Researcher: The target is a GlpG-like protein from an unclassified Caudoviricetes virus: MLRANHATIAALFLIYVLPLDPLGFASGPSYPFWTRLSYMFFHVNIWHLIGNSYALKVMRIGKREIARSYIMAVLASFFSTSPVIGASAMIFATWGERLASAKWKDRAIWASSLVLSYVIPGISWEIHLASSLIGFCWIKLYNLYHDYRLVSRGE

The starting nanobody, numbered sequentially along its chain, is: QVQLVESGGGLVQAGGSLRLSCAASGRTSSIYLMGWFRQAPGKEREFVAAISWSGGYSYYADSVKGRFTISRDNAKNTVYLQMNSLKPEDTAVYYCAAARFIIANDLVGAFEYWGQGTQVTVSS

Predicted structure:
Amino acid sequence: MLRANHATIAALFLIYVLPLDPLGFASGPSYPFWTRLSYMFFHVNIWHLIGNSYALKVMRIGKREIARSYIMAVLASFFSTSPVIGASAMIFATWGERLASAKWKDRAIWASSLVLSYVIPGISWEIHLASSLIGFCWIKLYNLYHDYRLVSRGE
Amino acid sequence: QVQLVESGGGLVQAGGSLRLSCAASGRTSSIYLMGWFRQAPGKEREFVAAISWSGGYSYYADSVKGRFTISRDNAKNTVYLQMNSLKPEDTAVYYCAAARFIIANDLVGAFEYWGQGTQVTVSS
Repeated sequence: MLRANHATIAALFLIYVLPLDPLGFASGPSYPFWTRLSYMFFHVNIWHLIGNSYALKVMRIGKREIARSYIMAVLASFFSTSPVIGASAMIFATWGERLASAKWKDRAIWASSLVLSYVIPGISWEIHLASSLIGFCWIKLYNLYHDYRLVSRGE
Repeated sequence: QVQLVESGGGLVQAGGSLRLSCAASGRTSSIYLMGWFRQAPGKEREFVAAISWSGGYSYYADSVKGRFTISRDNAKNTVYLQMNSLKPEDTAVYYCAAARFIIANDLVGAFEYWGQGTQVTVSS
């Protein structure tokens, strides 16, 4: 539980030191379908990996959030017009899920991060927005279904 | 700073070949990706090919696969684009580009350094 984000970070570093070129594992238009299942685990350089690892650590992403964010990152890959790579799709999916109950400051920080994704070359605003929206929509649908069941049962 | 200088453009008949060169100079030690883009008159710039600096892996736009080959000379900090079986549709200004962003997750959008371009004209 407390170790889930650390185990994920350890796995990312183990993959990074393999003798593999990350360009072969990016995903996007004209890439093989299987790359949509793996792209989130590969990073272009050590700084890219450290940045995502830091986000995973400070967000304290739990086991169930990791599992959901992986699925959400696979779905989000279909909305990118460029080849994408790295764990940030999972990070933004979790962030989007948490926005439904977030304080105004956290929502403003999220909005700022999307603006930065758009203006900084090399950061995919498409994958960050798509993954955030998928996470947000998931939790909104879950809460709506839960509220419906409570009303239907008189709870 | 990174500076990119293209060479090797020119006029060639359809079916012919041309080899473009891009020499990188300056602070090149953190470059992880180099590539080629092209822009035909009245069209948006489009990706052609890229090569990783560290592993020698390369990837190509579908429109050039099997006809174009990107390669790298480690000793000269130079990237080449061998263009074979050229078609009039390949006519464009070809730009060399390099990426060295510390945090990047969009491989096409990561290119931050650009050359001034070299004209390639393919006549029928």

How does it sit?

Modeller: All structures and outcomes here are predictions, with no experiment behind them. The binder's CDR3 supplies most of the interface. Its Asn105 hydrogen bonds to target Ser88 and His128, and the loop's backbone pairs with that of target His48, Pro83, Ile85 and Gly122. CDR2 lies against target Asp21, Leu23 and Tyr31. Each variant is compared with the parent sequence, the best design so far.

Researcher: What does A110Y do?

Modeller: It makes binding less likely, by the model. Binder Ala110 only grazes target Gly122, and with tyrosine no reliable pose emerges. The ring may be hard to accommodate in this parent sequence.

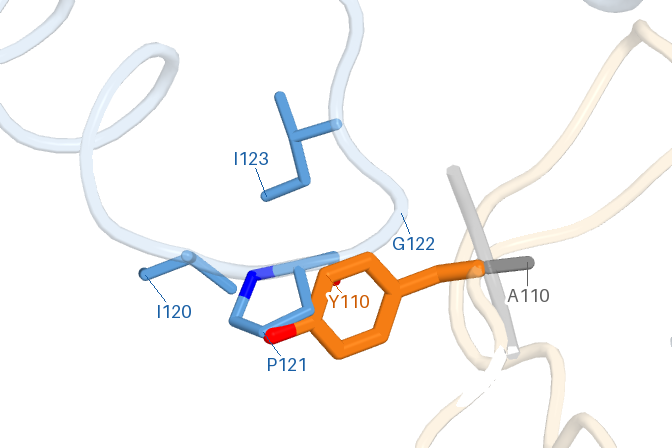
A110Y laid onto the parent's pose near target Pro121 and Gly122, with the old side chain gray, the new one orange and target residues blue. Only one of the repeated predictions is pictured each time, with dashes for its possible hydrogen bonds; the description keeps to bonds found in a majority of the models.

Researcher: And I103S?

Modeller: This variant is predicted less likely to bind. Binder Ile103 rests against target His48, while the serine variant cannot be placed with confidence. A small polar side chain probably gives up useful packing.

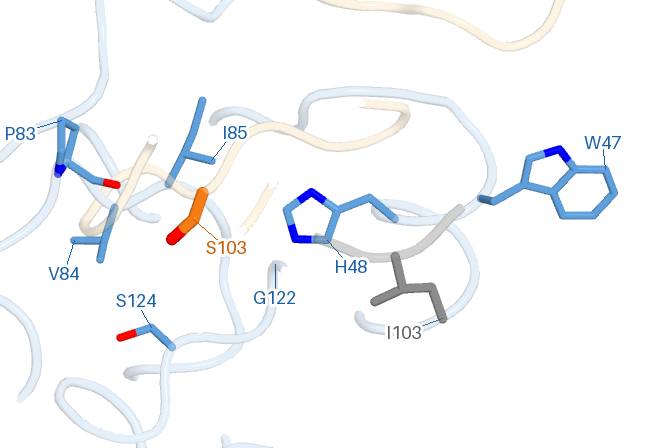
I103S laid onto the parent's pose, near target Trp47 and His48.

Researcher: What about S52H+I103R?

Modeller: The model rates it less likely to bind. Binder Ser52 hydrogen bonds to target Asp21 and touches Leu23. Histidine adds bulk there, while arginine puts charge where the binder's isoleucine meets target His48. Either could explain why the pose becomes uncertain.

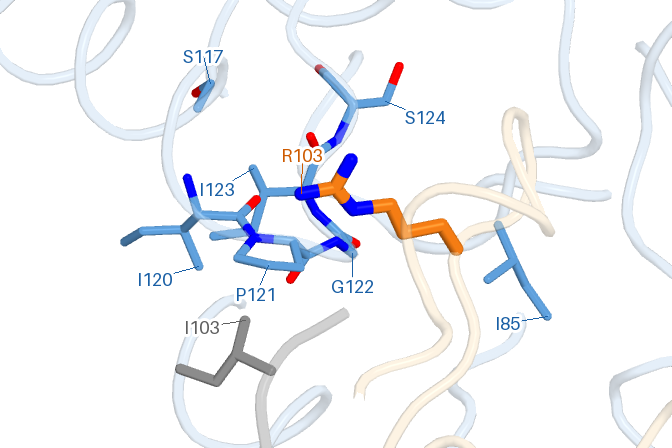
I103R laid onto the parent's pose, near target Ile85, Pro121 and Gly122.

Researcher: How does N105D fare?

Modeller: Predicted binding is about as likely as before, so the parent sequence stays. Binder Asp105 keeps the hydrogen bonds to target Ser88 and His128 and to the backbone of Ile85, Gly122 and Ser124, and also touches Ile123. Its similar shape seems to preserve the network despite the charge.

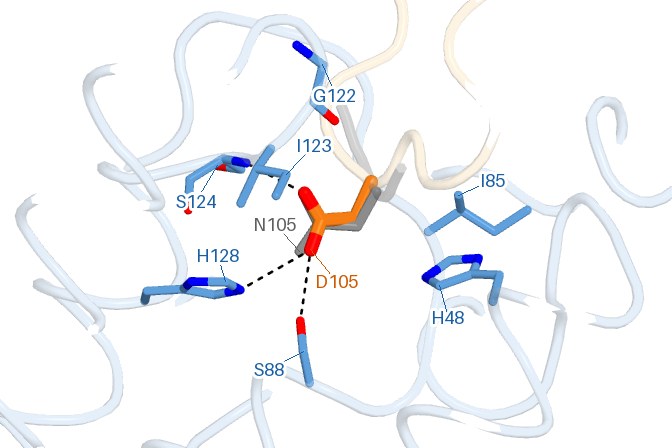
N105D among target Ser88, Ser124 and His128.

Researcher: What happens with L107V?

Modeller: Binding becomes less likely in the model. Binder Leu107 nestles against target Leu23, Ala26 and Pro83, also bonding to that proline's backbone. The valine variant has no dependable pose, so perhaps the shorter side chain fills the site poorly in this parent sequence.

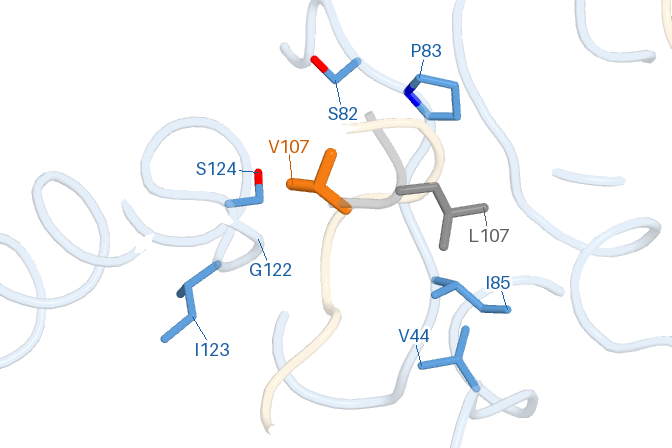
L107V near target Val44, Pro83 and Ile85.

Researcher: And I102F+A110S?

Modeller: The modelled chance of binding hardly moves, and neither change is kept. Binder Phe102 retains the backbone hydrogen bond to target Asn45 but loses isoleucine's contacts with Trp47 and His48, suggesting those are dispensable. Binder Ser110, like alanine, only brushes target Gly122.

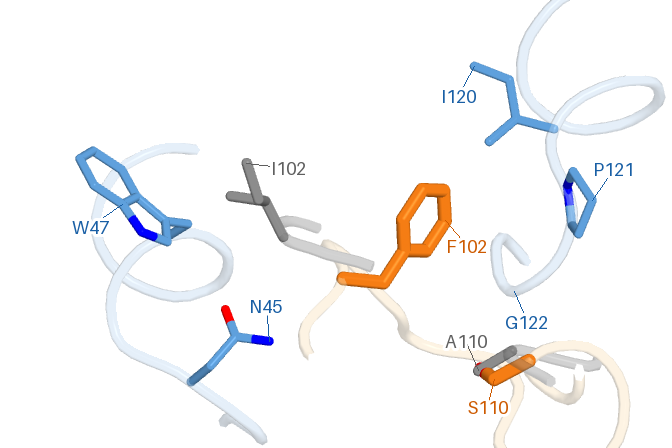
I102F+A110S with target Asn45, Trp47 and Gly122.

Researcher: What comes of L107A+V108T?

Modeller: It is less likely to bind, by the model, and its placement is unclear. Binder Leu107 covers target Leu23, Ala26 and Pro83, and binder Val108 meets target Ser82 and Pro83. Both changes remove hydrophobic surface, a plausible cost, though their effects cannot be separated.

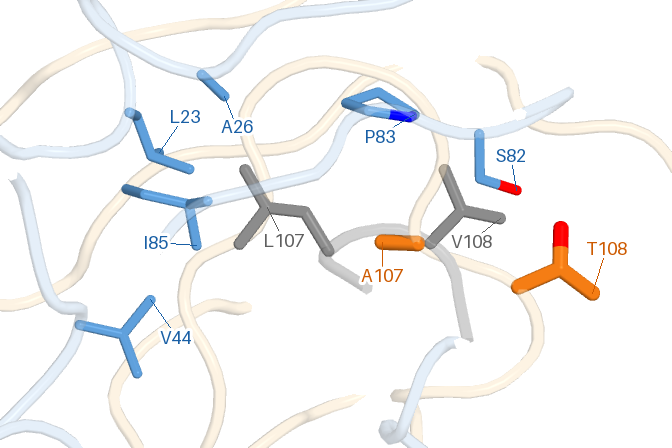
L107A+V108T laid onto the parent's pose, near target Leu23, Ser82 and Pro83.

Researcher: How about Y32I+N105W?

Modeller: The prediction is that it is less likely to bind. Binder Tyr32 touches target Val44, and binder Asn105 bonds to target Ser88 and His128. Tryptophan may be too large for that polar site, but with two changes and no trustworthy pose, this is only an inference.

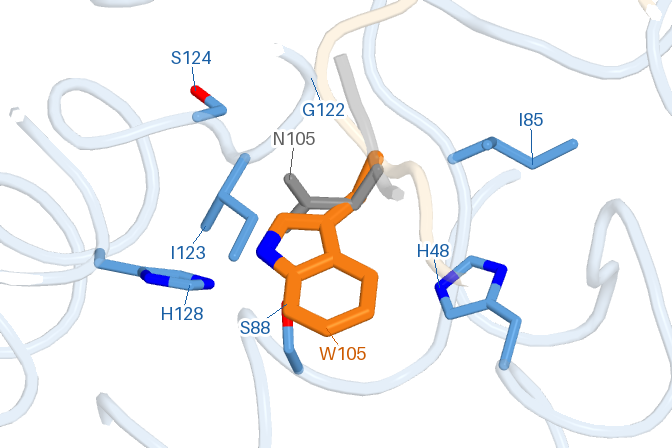
N105W among target Ile85, Ser88 and His128.

Researcher: And Y59F+V108L?

Modeller: This variant is more likely to bind, by the model, and becomes the parent sequence. Without the hydroxyl, binder Phe59 stays against target Tyr31 and trades Leu23 for Pro83. Binder Leu108 keeps valine's packing against target Ser82 and Pro83, and its backbone gains a hydrogen bond to Ser82. Better nonpolar cover around that proline may outweigh contacts lost elsewhere, to target Val44, Asp21 and His48. Neither change can be credited alone.

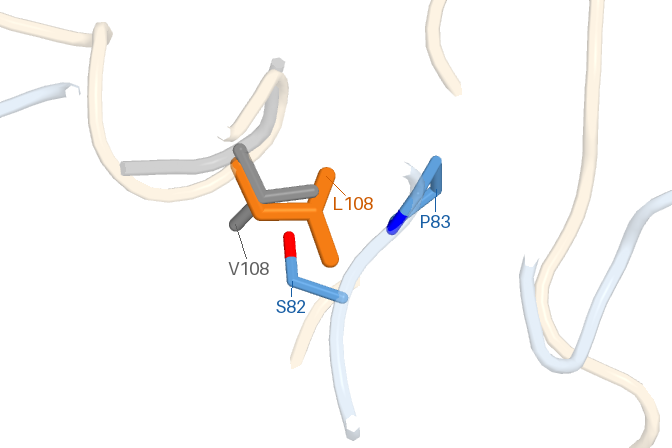
V108L beside target Ser82 and Pro83.

Researcher: What does S54K+Y57R do from there?

Modeller: It leaves the nanobody less likely to bind in the prediction. Binder Ser54 hydrogen bonds to target Asp21 in this parent sequence, whereas lysine finds no lasting partner. Binder Tyr57 lies against target Leu23, Gly24 and Tyr31, whereas arginine merely skims Leu18, Leu20 and Asp21. The lost contacts may together explain the drop.

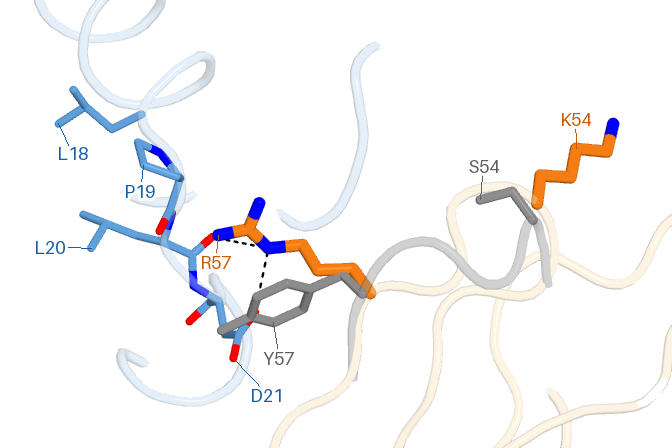
S54K+Y57R, with the old binder laid onto the new pose near target Leu18, Leu20 and Asp21.

Researcher: And S52I+I102M?

Modeller: By the model, binding is far less likely, and no pose is convincing. Isoleucine cannot supply the side-chain hydrogen bond from binder Ser52 to target Asp21. Methionine also reshapes binder position 102, which meets target Asn45 and Trp47, so either change could contribute.

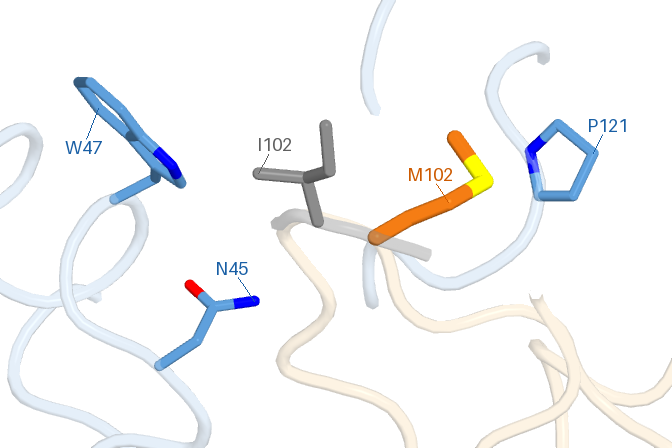
I102M near target Asn45, Trp47 and Pro121.

Researcher: What about S52A+N105S?

Modeller: This pair is predicted far less likely to bind, with no settled placement. Alanine removes the binder's hydroxyl beside target Asp21, and serine may be too short to bridge target Ser88 and His128 as asparagine does. Two polar anchors may weaken at once.

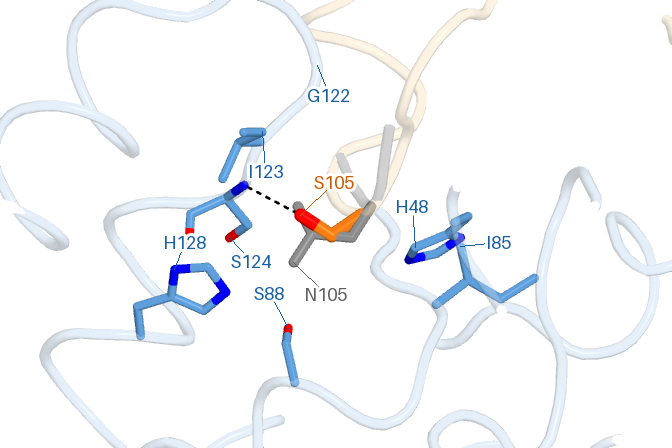
N105S among target Ser88, Ser124 and His128.

Researcher: How does G56S+I103P do?

Modeller: The model finds it far less likely to bind and cannot position it reliably. Binder Gly56 scarcely reaches target Asp21, while binder Ile103 leans on target Trp47 and His48. Losing glycine's flexibility or adding proline's rigidity could distort the respective loop.

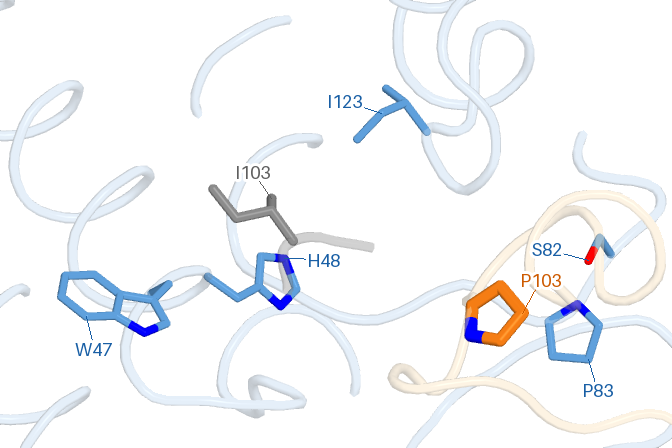
I103P laid onto the parent's pose, near target Trp47 and His48.

Researcher: And S54K+A110Y?

Modeller: Binding is more likely, by the model, and both changes carry forward. Binder Lys54 again gives up the bond to target Asp21, but binder Tyr110 now rests on target Pro121, where alanine only grazes Gly122. Nearby CDR3 residues gain contacts with target Val44, Asn45 and Ser124 and release Trp47, and binder Phe101 leaves target Pro121. Aromatic rings pack well against proline, which may help. Yet A110Y alone sets the starting design back, so any benefit seems to depend on the other changes present.

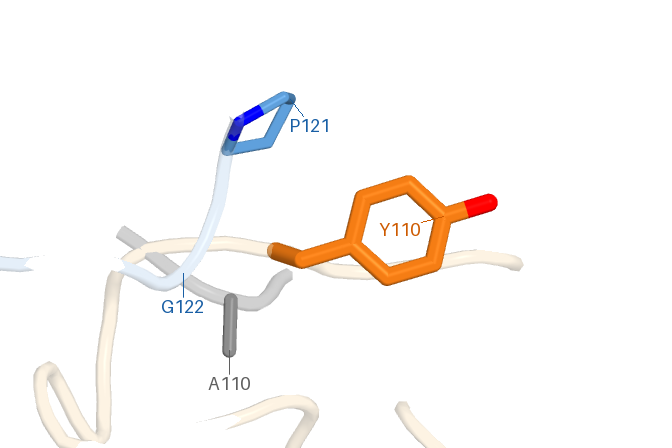
A110Y beside target Pro121 and Gly122.

Researcher: What happens with S52N+L107Y?

Modeller: It comes out far less likely to bind in the model, without a credible pose. Binder Ser52 touches target Leu23, and binder Leu107 fits among target Leu23, Ala26, Pro83 and Ile85. Both replacements are larger and may crowd this patch.

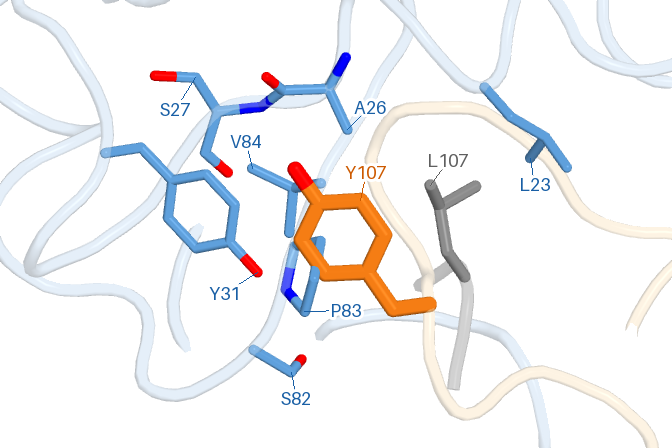
L107Y laid onto the parent's pose, near target Leu23, Ala26 and Pro83.

Researcher: And L107V on this parent sequence?

Modeller: Here it is predicted more likely to bind, and the change is kept. Binder Val107 lets go of target Ala26 but holds Leu23, Pro83 and Ile85, along with the backbone bond to Pro83. The contacts do not explain the gain. Since the same change hurts the starting design, the intervening changes may alter how the loop sits.

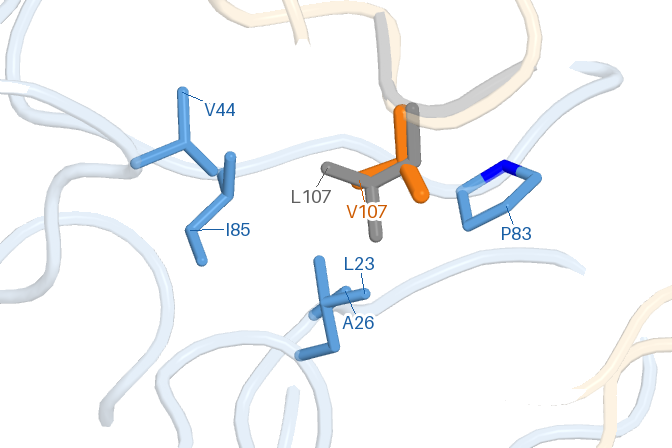
L107V among target Leu23, Ala26, Pro83 and Ile85.

Researcher: What about Y57R+A104G?

Modeller: It is about equally likely to bind, by the model, so the parent sequence stands. Binder Tyr57 contacts target Asp21, Leu23 and Gly24. Arginine instead hydrogen bonds to the backbone of target Leu23, Gly24 and Ala26 and reaches Tyr31, perhaps an even trade. Binder position 104 makes only glancing contacts as either alanine or glycine.

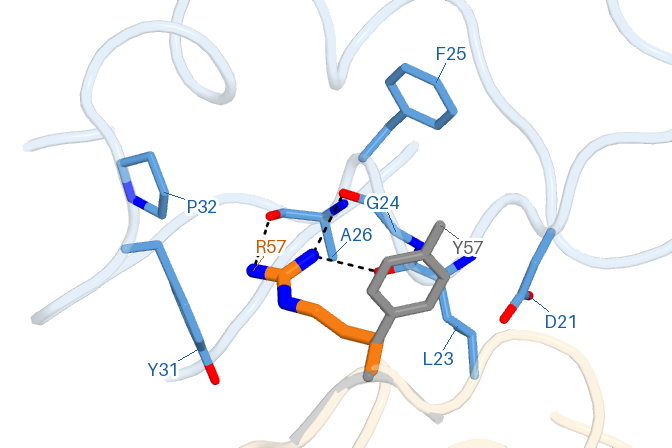
Y57R near target Leu23, Gly24, Ala26 and Tyr31.

Researcher: Which design is best overall?

Modeller: The one carrying S54K+Y59F+L107V+V108L+A110Y. By the model it is far more likely to bind than the start, with moderate confidence in its interface. Its sequence is: QVQLVESGGGLVQAGGSLRLSCAASGRTSSIYLMGWFRQAPGKEREFVAAISWKGGYSFYADSVKGRFTISRDNAKNTVYLQMNSLKPEDTAVYYCAAARFIIANDVLGYFEYWGQGTQVTVSS

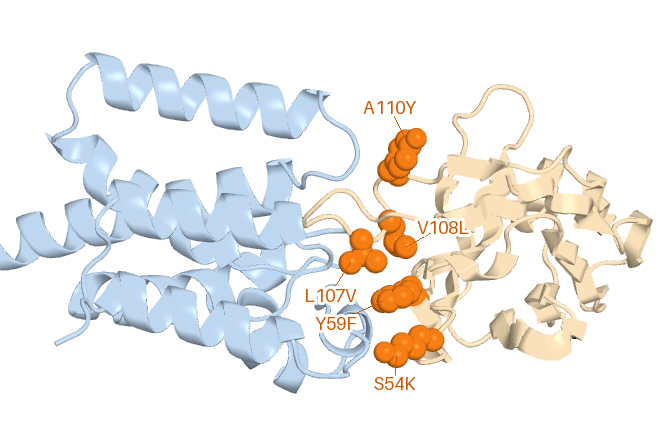
The final complex, with the target pale blue, the binder pale orange and side chains that differ from the start as orange spheres.

Researcher: What does this target want from a binder?

Modeller: The predictions favor a CDR3 whose backbone bonds to target Asn45, Pro83, Ile85 and Gly122, with asparagine or aspartate at binder position 105 reaching target Ser88 and His128. Around target Leu23, Pro83 and Ile85 they favor hydrophobic side chains, here binder Phe59, Val107 and Leu108, with binder Tyr110 against target Pro121. That valine and tyrosine are favored only alongside other changes, so a setback in one parent sequence need not hold in another.

They also favor keeping binder Ile103, and the small, polar Ser52 beside target Asp21, although every change at 52 comes paired with another. Serine at binder position 103 is disfavored. On the weaker evidence of paired changes, so are arginine or proline at 103, serine or tryptophan at 105, and alanine or tyrosine at 107.